The target is a cysteine desulfurase from Schleiferilactobacillus, or possibly one domain of it. Its binding site is a face of strands bordered by loops and the start of the chain.

Target sequence: MAIKPVAKVTGDSVSYKLSAGIKRYALMDVGFQETRAGNFQYDRSLSTEGPYSPSFRLKITIAKDFSGLQMTTTDVSGLRAVNIFQKKETQGAVEQYHFLIDNLIERDILEPVK

The starting minibinder, 89 residues long: SREKMKRLKAILFDEMKKRFEEFVEINKIEDVDEEAAESVLFSKFNDALNEFLDSYEADKDEIDELEAYMYEQGKVFFKEFLKRKAAAQ

In silico complex, binder last:
């Protein structure tokens, strides 16, 4: 049950849903990749600090029929779930996260849900 | 065919199990939110499916069936993770 109509990464106070205006070309333009199953995957680094800082990733999967999405923040391996909001040393990751999400909102891919 | 799908599912299951065991080793002792753990695990299962589909020929109906199989088995794996996490606590 990873893909749902509304998704949130752990520790975030804001949930997101797919924009009603979502288009495949916008997904491709922002760097989603279409899988052979037809879903769309997005994977980005959240590290903006020097080479010795911990690296985190934002991963988003969007269902092929646009029925829902999954969002997660992980360590570099993609295996450990990480709450980037809990510690001061991960503030750079939070800033990068918001930068990426703001771009997805601007491109009519995501909408915040209150 | 039925025999092809049985073979493909067996291979995919083995790939999912490898990722599951790696996930369990990292996360069983972590104080991790259950919903977050589920999201990460299914993200790894999606990775397994994508890599699998890049390596094996399958038509659309077969791909849909393999995806459904991945989600069904993924639920079983996640329940097993919760059981192992409880035992490790």
């Amino acid at each position: 049950m990873a893909i749902k109509p509304v998704a949130k990464v752990t520790g975030d106070s804001v949930s997101y849903k797919l924009s009603a205006g979502i288009k495949r070309y916008a997904l491709m333009d922002v760097g989603f990749q279409e899988t052979r199953a037809g879903n769309f995957q997005y994977d980005r680094s959240l590290s903006t600090e020097g080479p010795y800082s911990p690296s985190f990733r934002l991963k988003i999967t969007i269902a092929k029929d646009f029925s829902g999405l999954q969002m997660t923040t992980t360590d570099v391996s993609g295996l450990r779930a990480v709450n980037i909001f809990q510690k001061k040393e991960t503030q750079g990751a939070v800033e990068q996260y918001h930068f990426l999400i703001d771009n997805l909102i601007e491109r009519d891919i995501l909408e915040p849900v209150k | 065919s039925r025999e092809k799908m049985k073979r493909l599912k067996a291979i995919l299951f083995d790939e999912m199990k490898k990722r599951f065991e790696e996930f369990v080793e990292i996360n069983k002792i972590e104080d991790v939110d259950e919903e977050a753990a589920e999201s990460v695990l299914f993200s790894k299962f999606n990775d397994a499916l994508n890599e699998f589909l890049d390596s094996y020929e399958a038509d659309k109906d077969e791909i849909d069936e393999l995806e459904a199989y991945m989600y069904e088995q993924g639920k079983v794996f996640f329940k097993e993770f919760l059981k192992r996490k409880a035992a490790a606590q």

The binder's second helix lies across the site, with D47 forming a salt bridge to target K59. Its first helix meets the target loop at L79 and R80, while its third reaches target A37, N39 and K64. All structures here, and all verdicts on whether binding rises, falls or holds, are computed rather than measured.

What happens with V32W, in the loop between the binder's first two helices? The result is a large predicted loss. The valine only grazes target A81, yet with tryptophan the binder cannot be placed reliably. A light contact need not mean spare room, and the big indole ring may not fit here.

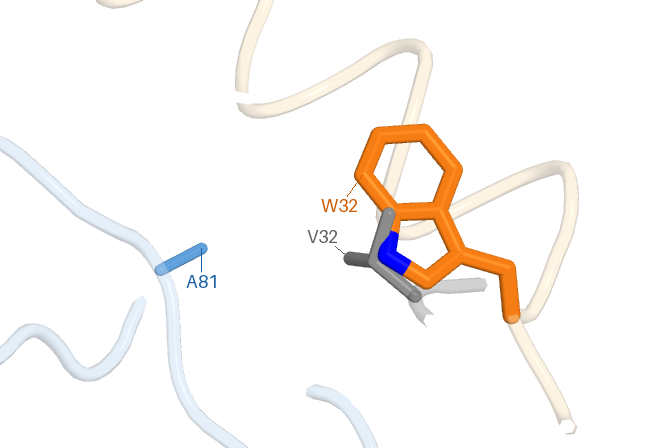
V32W is shown beside target A81, with the old side chain gray, the new one orange and the target blue. Throughout, dashed lines are the polar contacts of just the one model drawn; the description keeps to bonds found in a majority of the models.

How does L53G, which removes a side chain from the second helix, compare with the start? The two are about level by the score. Leucine rests against target R36 and also hydrogen-bonds to it through the backbone. Glycine keeps that bond, which suggests that the side-chain contact adds little. The replacement is not kept.

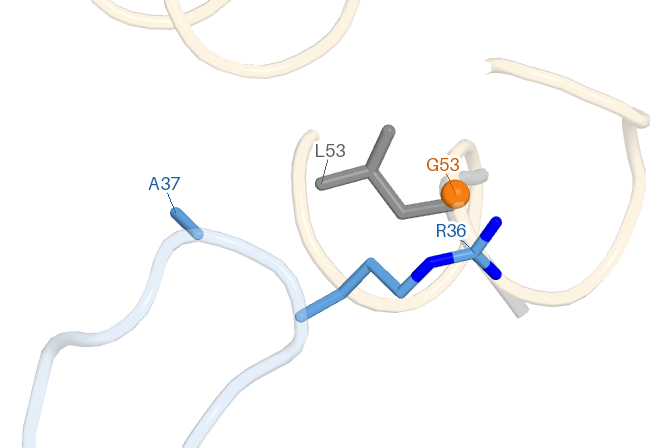
L53G is shown with target R36 and A37.

And S43R, in the middle of that helix? The modelled interaction gets much weaker. Serine hydrogen-bonds to target K59, whereas the arginine candidate has no dependable bound arrangement. A long, positive side chain probably crowds the target's strands and repels the lysine.

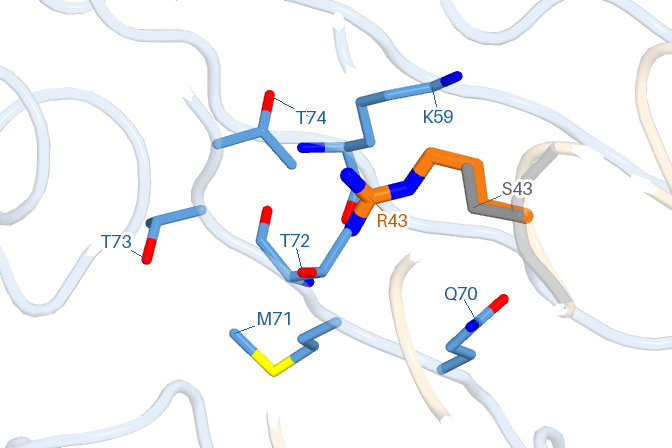
S43R is overlaid on the earlier design's pose, near target K59 and Q70 through T74.

What does E30N do in the loop after the binder's first helix? This candidate is far inferior by the score, and its position on the target is uncertain. The glutamate makes only glancing contact with target R80. Losing a negative charge near that arginine may matter, but the contacts do not explain so large an effect.

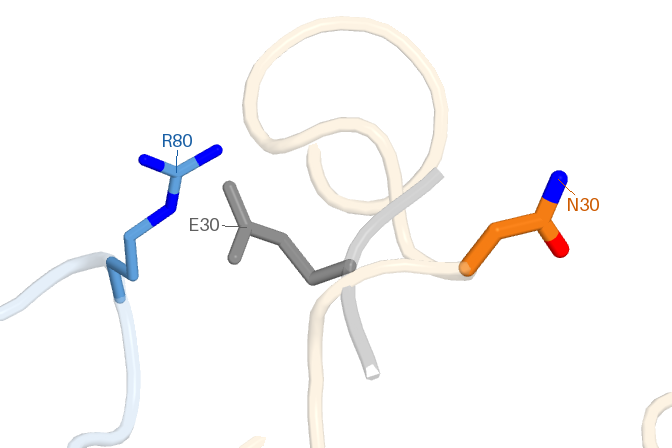
E30N appears next to target R80.

Suppose the first helix takes I26D: what follows? A predicted loss follows. Isoleucine lies against target L79 and R80, and with aspartate no convincing complex emerges. Although a nearby arginine might seem to invite an acid, a short, charged side chain is probably costly to shield from water beside a leucine.

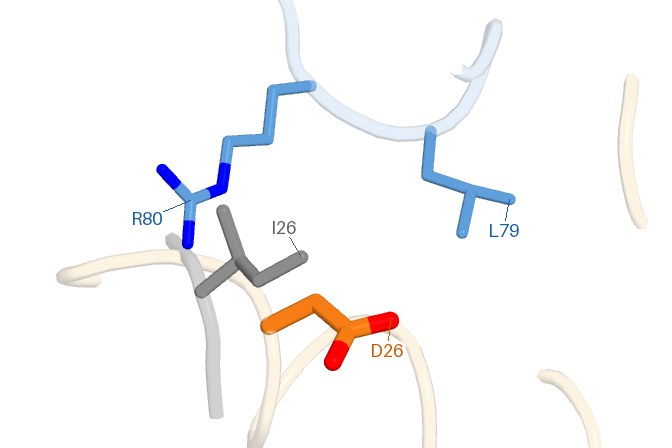
I26D is shown with target L79 and R80.

What about an aspartate on the third helix, Y71D? It brings a large predicted gain. Tyrosine just brushes target I3, while aspartate hydrogen-bonds to the backbone of target M1. A compact hydrogen-bond acceptor seems to suit the start of the target chain better than a bulky ring.

Elsewhere, binder F42 gains contact with target M1, and binder V40 with target T72. Binder N50 moves its hydrogen bond from target Q41 to the backbone of target A37, and binder A58 loses its backbone bond to target R36. This candidate becomes the best design so far, and Y71D is carried forward.

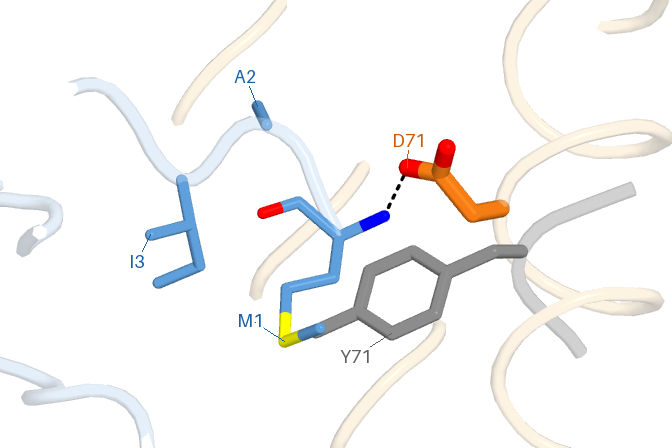
Y71D is shown with target M1, A2 and I3.

On that background, how does E22I in the first helix fare? It is far inferior by the score. Glutamate sits against target L79, so a hydrophobic replacement sounds reasonable, but the binder no longer settles into a clear position. Perhaps glutamate's flexible stem supplies a contact that a branched side chain cannot reproduce.

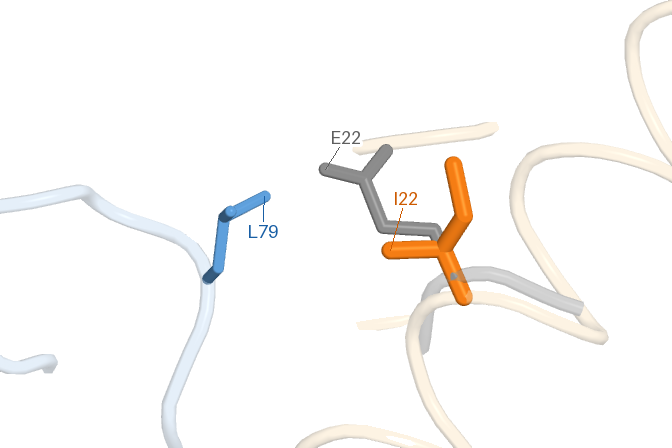
E22I appears beside target L79.

What comes of E38W+K44S+D64E, spread over the second and third helices? The modelled interaction weakens sharply. In the best design so far, binder E38 and D64 form salt bridges with target K4 and K64 respectively, and binder K44 leans on target L79. The replacements remove a charge, shorten a contacting side chain and lengthen an acid. No trustworthy complex results, and the blame cannot be assigned to any one of them.

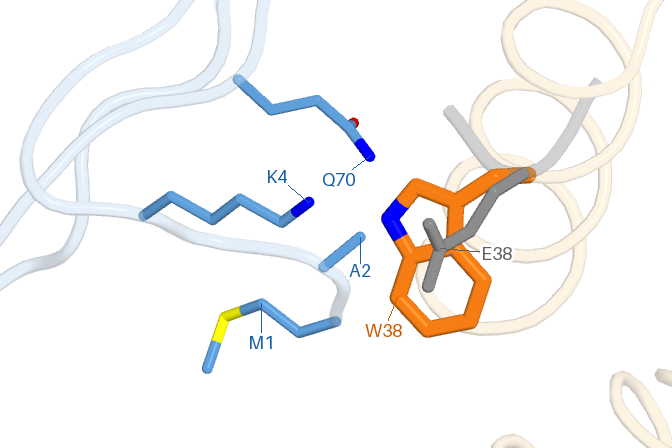
E38W is overlaid on the earlier design's pose, with target M1, A2, K4 and Q70.

Does A36L, early in the second helix, change anything? Yes, the modelled interaction gets stronger. Alanine touches only target T10. Leucine keeps that contact, adds a backbone hydrogen bond to it, and reaches target A81, V82 and N83, apparently filling space that a methyl group leaves empty. Nearby, binder D33 now meets target T10, and binder S39 touches and hydrogen-bonds to target T72 as binder V40 leaves it. A36L joins Y71D in the best design so far.

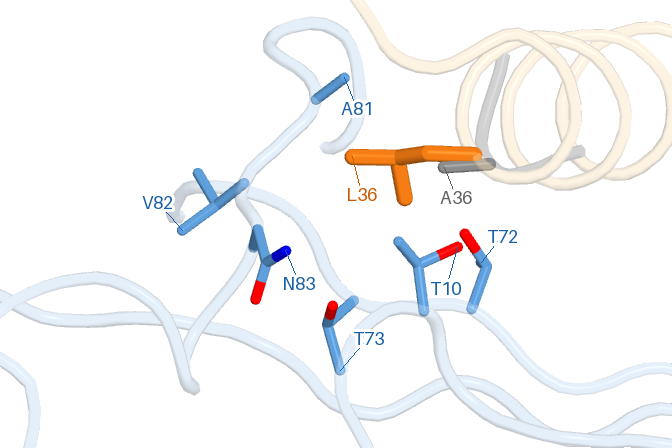
A36L is shown among target T10, T72, A81, V82 and N83.

What is the effect of E67H on the third helix? It gives a predicted loss. Glutamate both hydrogen-bonds to target N39 and pairs with the charge of target K64. Histidine keeps only the hydrogen bond, so the negative charge probably matters. Contacts also shift around target R36, which loses its salt bridge to binder D54, so the cost may not be wholly local.

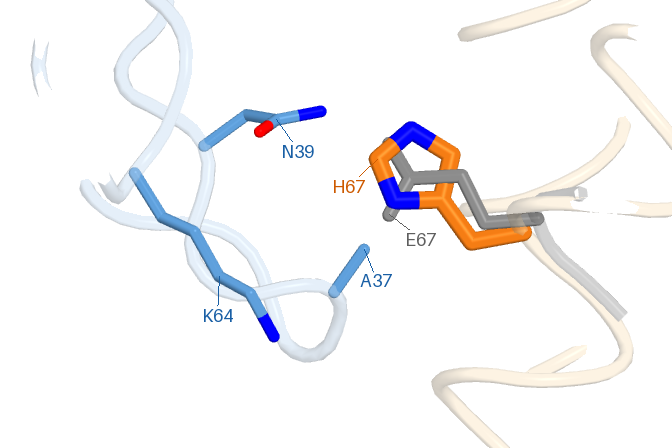
E67H is shown with target A37, N39 and K64.

Back on the second helix, where does L36F rank? By the score it is far inferior to the leucine design. Phenylalanine touches target T10, R80 and A81, but gives up target V82 and N83 and the backbone bond to T10. The hydrogen bond from binder S39 to target T72 also goes. Taken together, the variants suggest that shape governs this spot: alanine underfills it, and a rigid ring cannot follow its contours as leucine does.

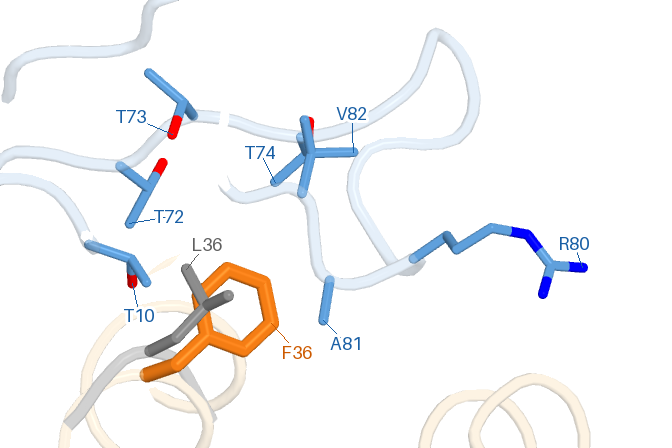
L36F is shown among target T10, T72, R80, A81 and V82.

How about K75W, farther along the third helix? The modelled interaction gets weaker. In the best design so far, this lysine has no persistent partner, while tryptophan reaches target A2. However, binder D33 loses touch with target T10, and binder K44 with target L79. The new contacts, including a salt bridge from binder E35 to target K8, apparently fail to repay what is disturbed.

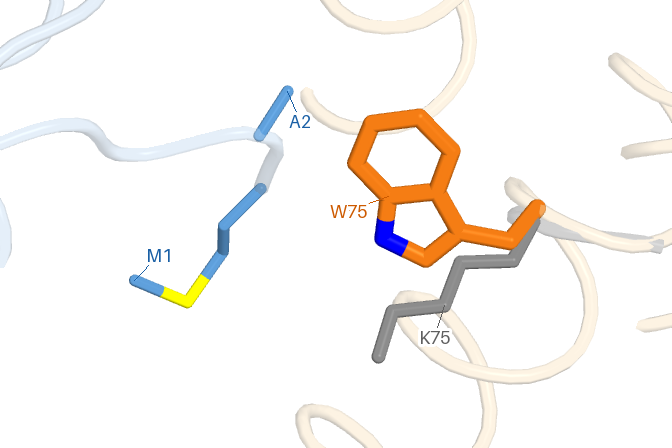
K75W appears with target M1 and A2.

What if the first helix carries I26Q? Predicted binding is essentially unchanged, and isoleucine stays. Glutamine still lies against target L79, though it loses the contact and backbone hydrogen bond with target R80. Set beside I26D, this suggests that the position tolerates polarity if the side chain is uncharged and long enough to cover the target leucine.

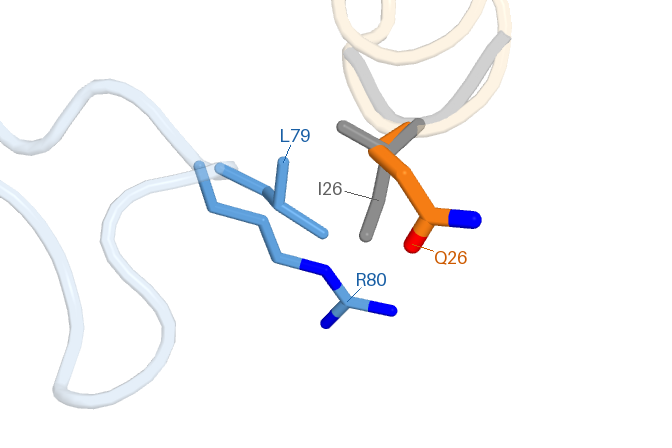
I26Q is shown with target L79 and R80.

How does E22L+N27W+I63Y turn out, changing the first helix, the following loop and the third helix? It produces a large predicted loss, with no reliable placement of the binder. Beforehand, binder E22 touches target L79, binder N27 hydrogen-bonds to the backbone of target L79 and A81, and binder I63 touches target A37. Tryptophan is unlikely to reproduce the small amide's bonds, and E22I has already fared poorly, but the individual effects cannot be separated.

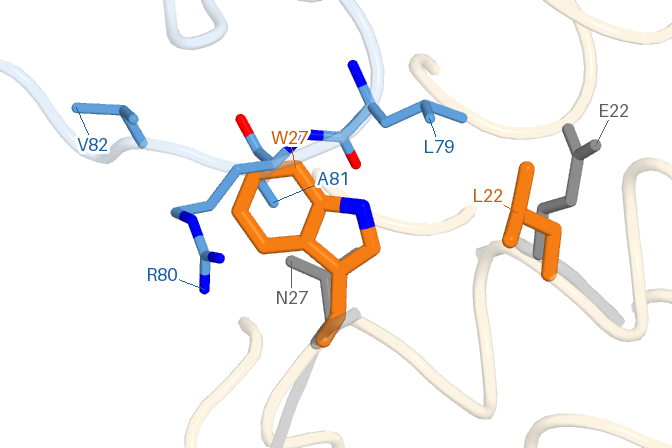
N27W and E22L are overlaid on the earlier design's pose, beside target L79 through V82.

And E38I+S39Y+D71A, on the second and third helices? The modelled interaction becomes far weaker, and the bound arrangement is left unresolved. Each original residue makes a polar contact: binder E38 with target K4, binder S39 with target Q70 and T72, and binder D71 with the backbone of target M1. Lost polar partners or crowding by tyrosine could each contribute, and this candidate does not distinguish between them.

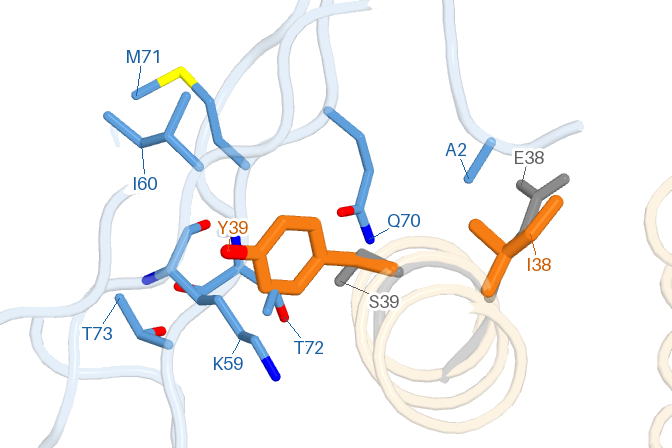
S39Y and E38I are overlaid on the earlier design's pose, near target A2, K59, Q70 and T72.

What do we get from D33A+K44L+K75E, in the loop before the second helix, that helix itself and the third? This candidate is superior by the score, and all three replacements are kept. Alanine retains only a faint version of aspartate's contact with target T10, which binder E35 now meets. Leucine takes over lysine's contact with target L79, plausibly a better hydrophobic match. Binder E75, like the lysine before it, has no lasting partner, though its charge may suit the target's nearby amino terminus. The predicted gain belongs to the set, and comes despite the loss of hydrogen bonds from binder S43 to target K59 and from binder N50 to the backbone of target R36.

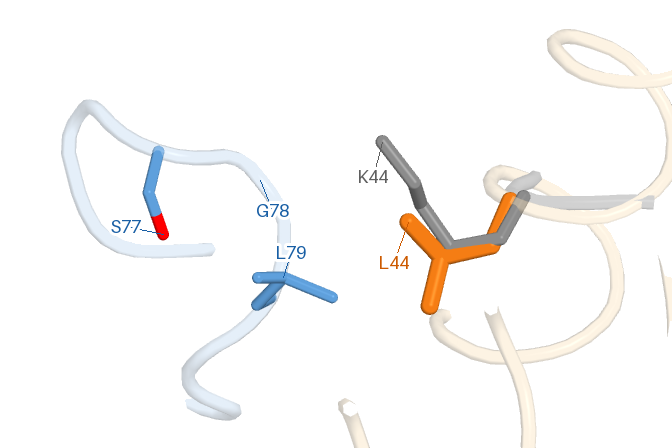
K44L is shown with target S77, G78 and L79.

The best design overall therefore carries D33A+A36L+K44L+Y71D+K75E. It is far superior to the start by the score, and its interface is predicted with confidence.

Its sequence: SREKMKRLKAILFDEMKKRFEEFVEINKIEDVAEELAESVLFSLFNDALNEFLDSYEADKDEIDELEAYMDEQGEVFFKEFLKRKAAAQ

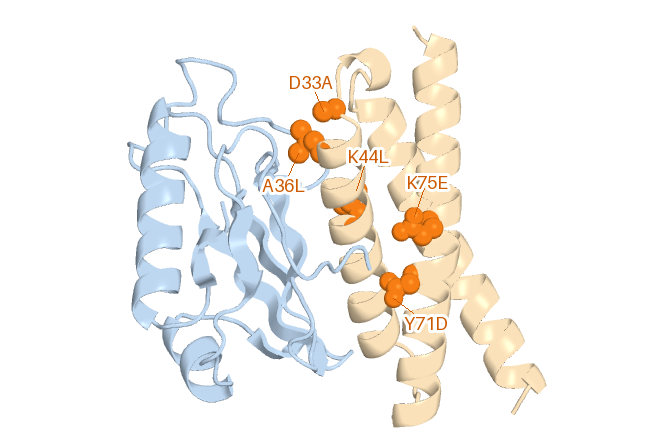
The whole final complex shows the target in pale blue and the binder in pale orange, with side chains that differ from the start as orange spheres.

What, then, does this target want from a binder? The predictions most clearly favor leucine at binder position 36, between target T10 and the A81 to N83 stretch, and aspartate at binder position 71, beside target M1. That aspartate remains in contact in the final model, although its hydrogen bond does not persist. They also favor an acid at binder position 67, facing target K64. Binder E38, D47, D54 and D64 extend this pattern, pairing with target K4, K59, R36 and K64 respectively, though none is tested alone.

Around target L79, the favored binder has glutamate at 22, isoleucine or glutamine at 26, and, on the evidence of combined replacements only, asparagine at 27 and leucine at 44. Against the strands, small side chains such as binder S43, and perhaps S39, appear to fit. In the binder, the predictions argue against large aromatic rings at 32, 36 and 75, arginine at 43, aspartate at 26, and trading the glutamates at 22, 30 and 67 for isoleucine, asparagine and histidine respectively. Overall, they favor acids facing the target's positive groups, with hydrophobic bulk added only where its shape matches the space.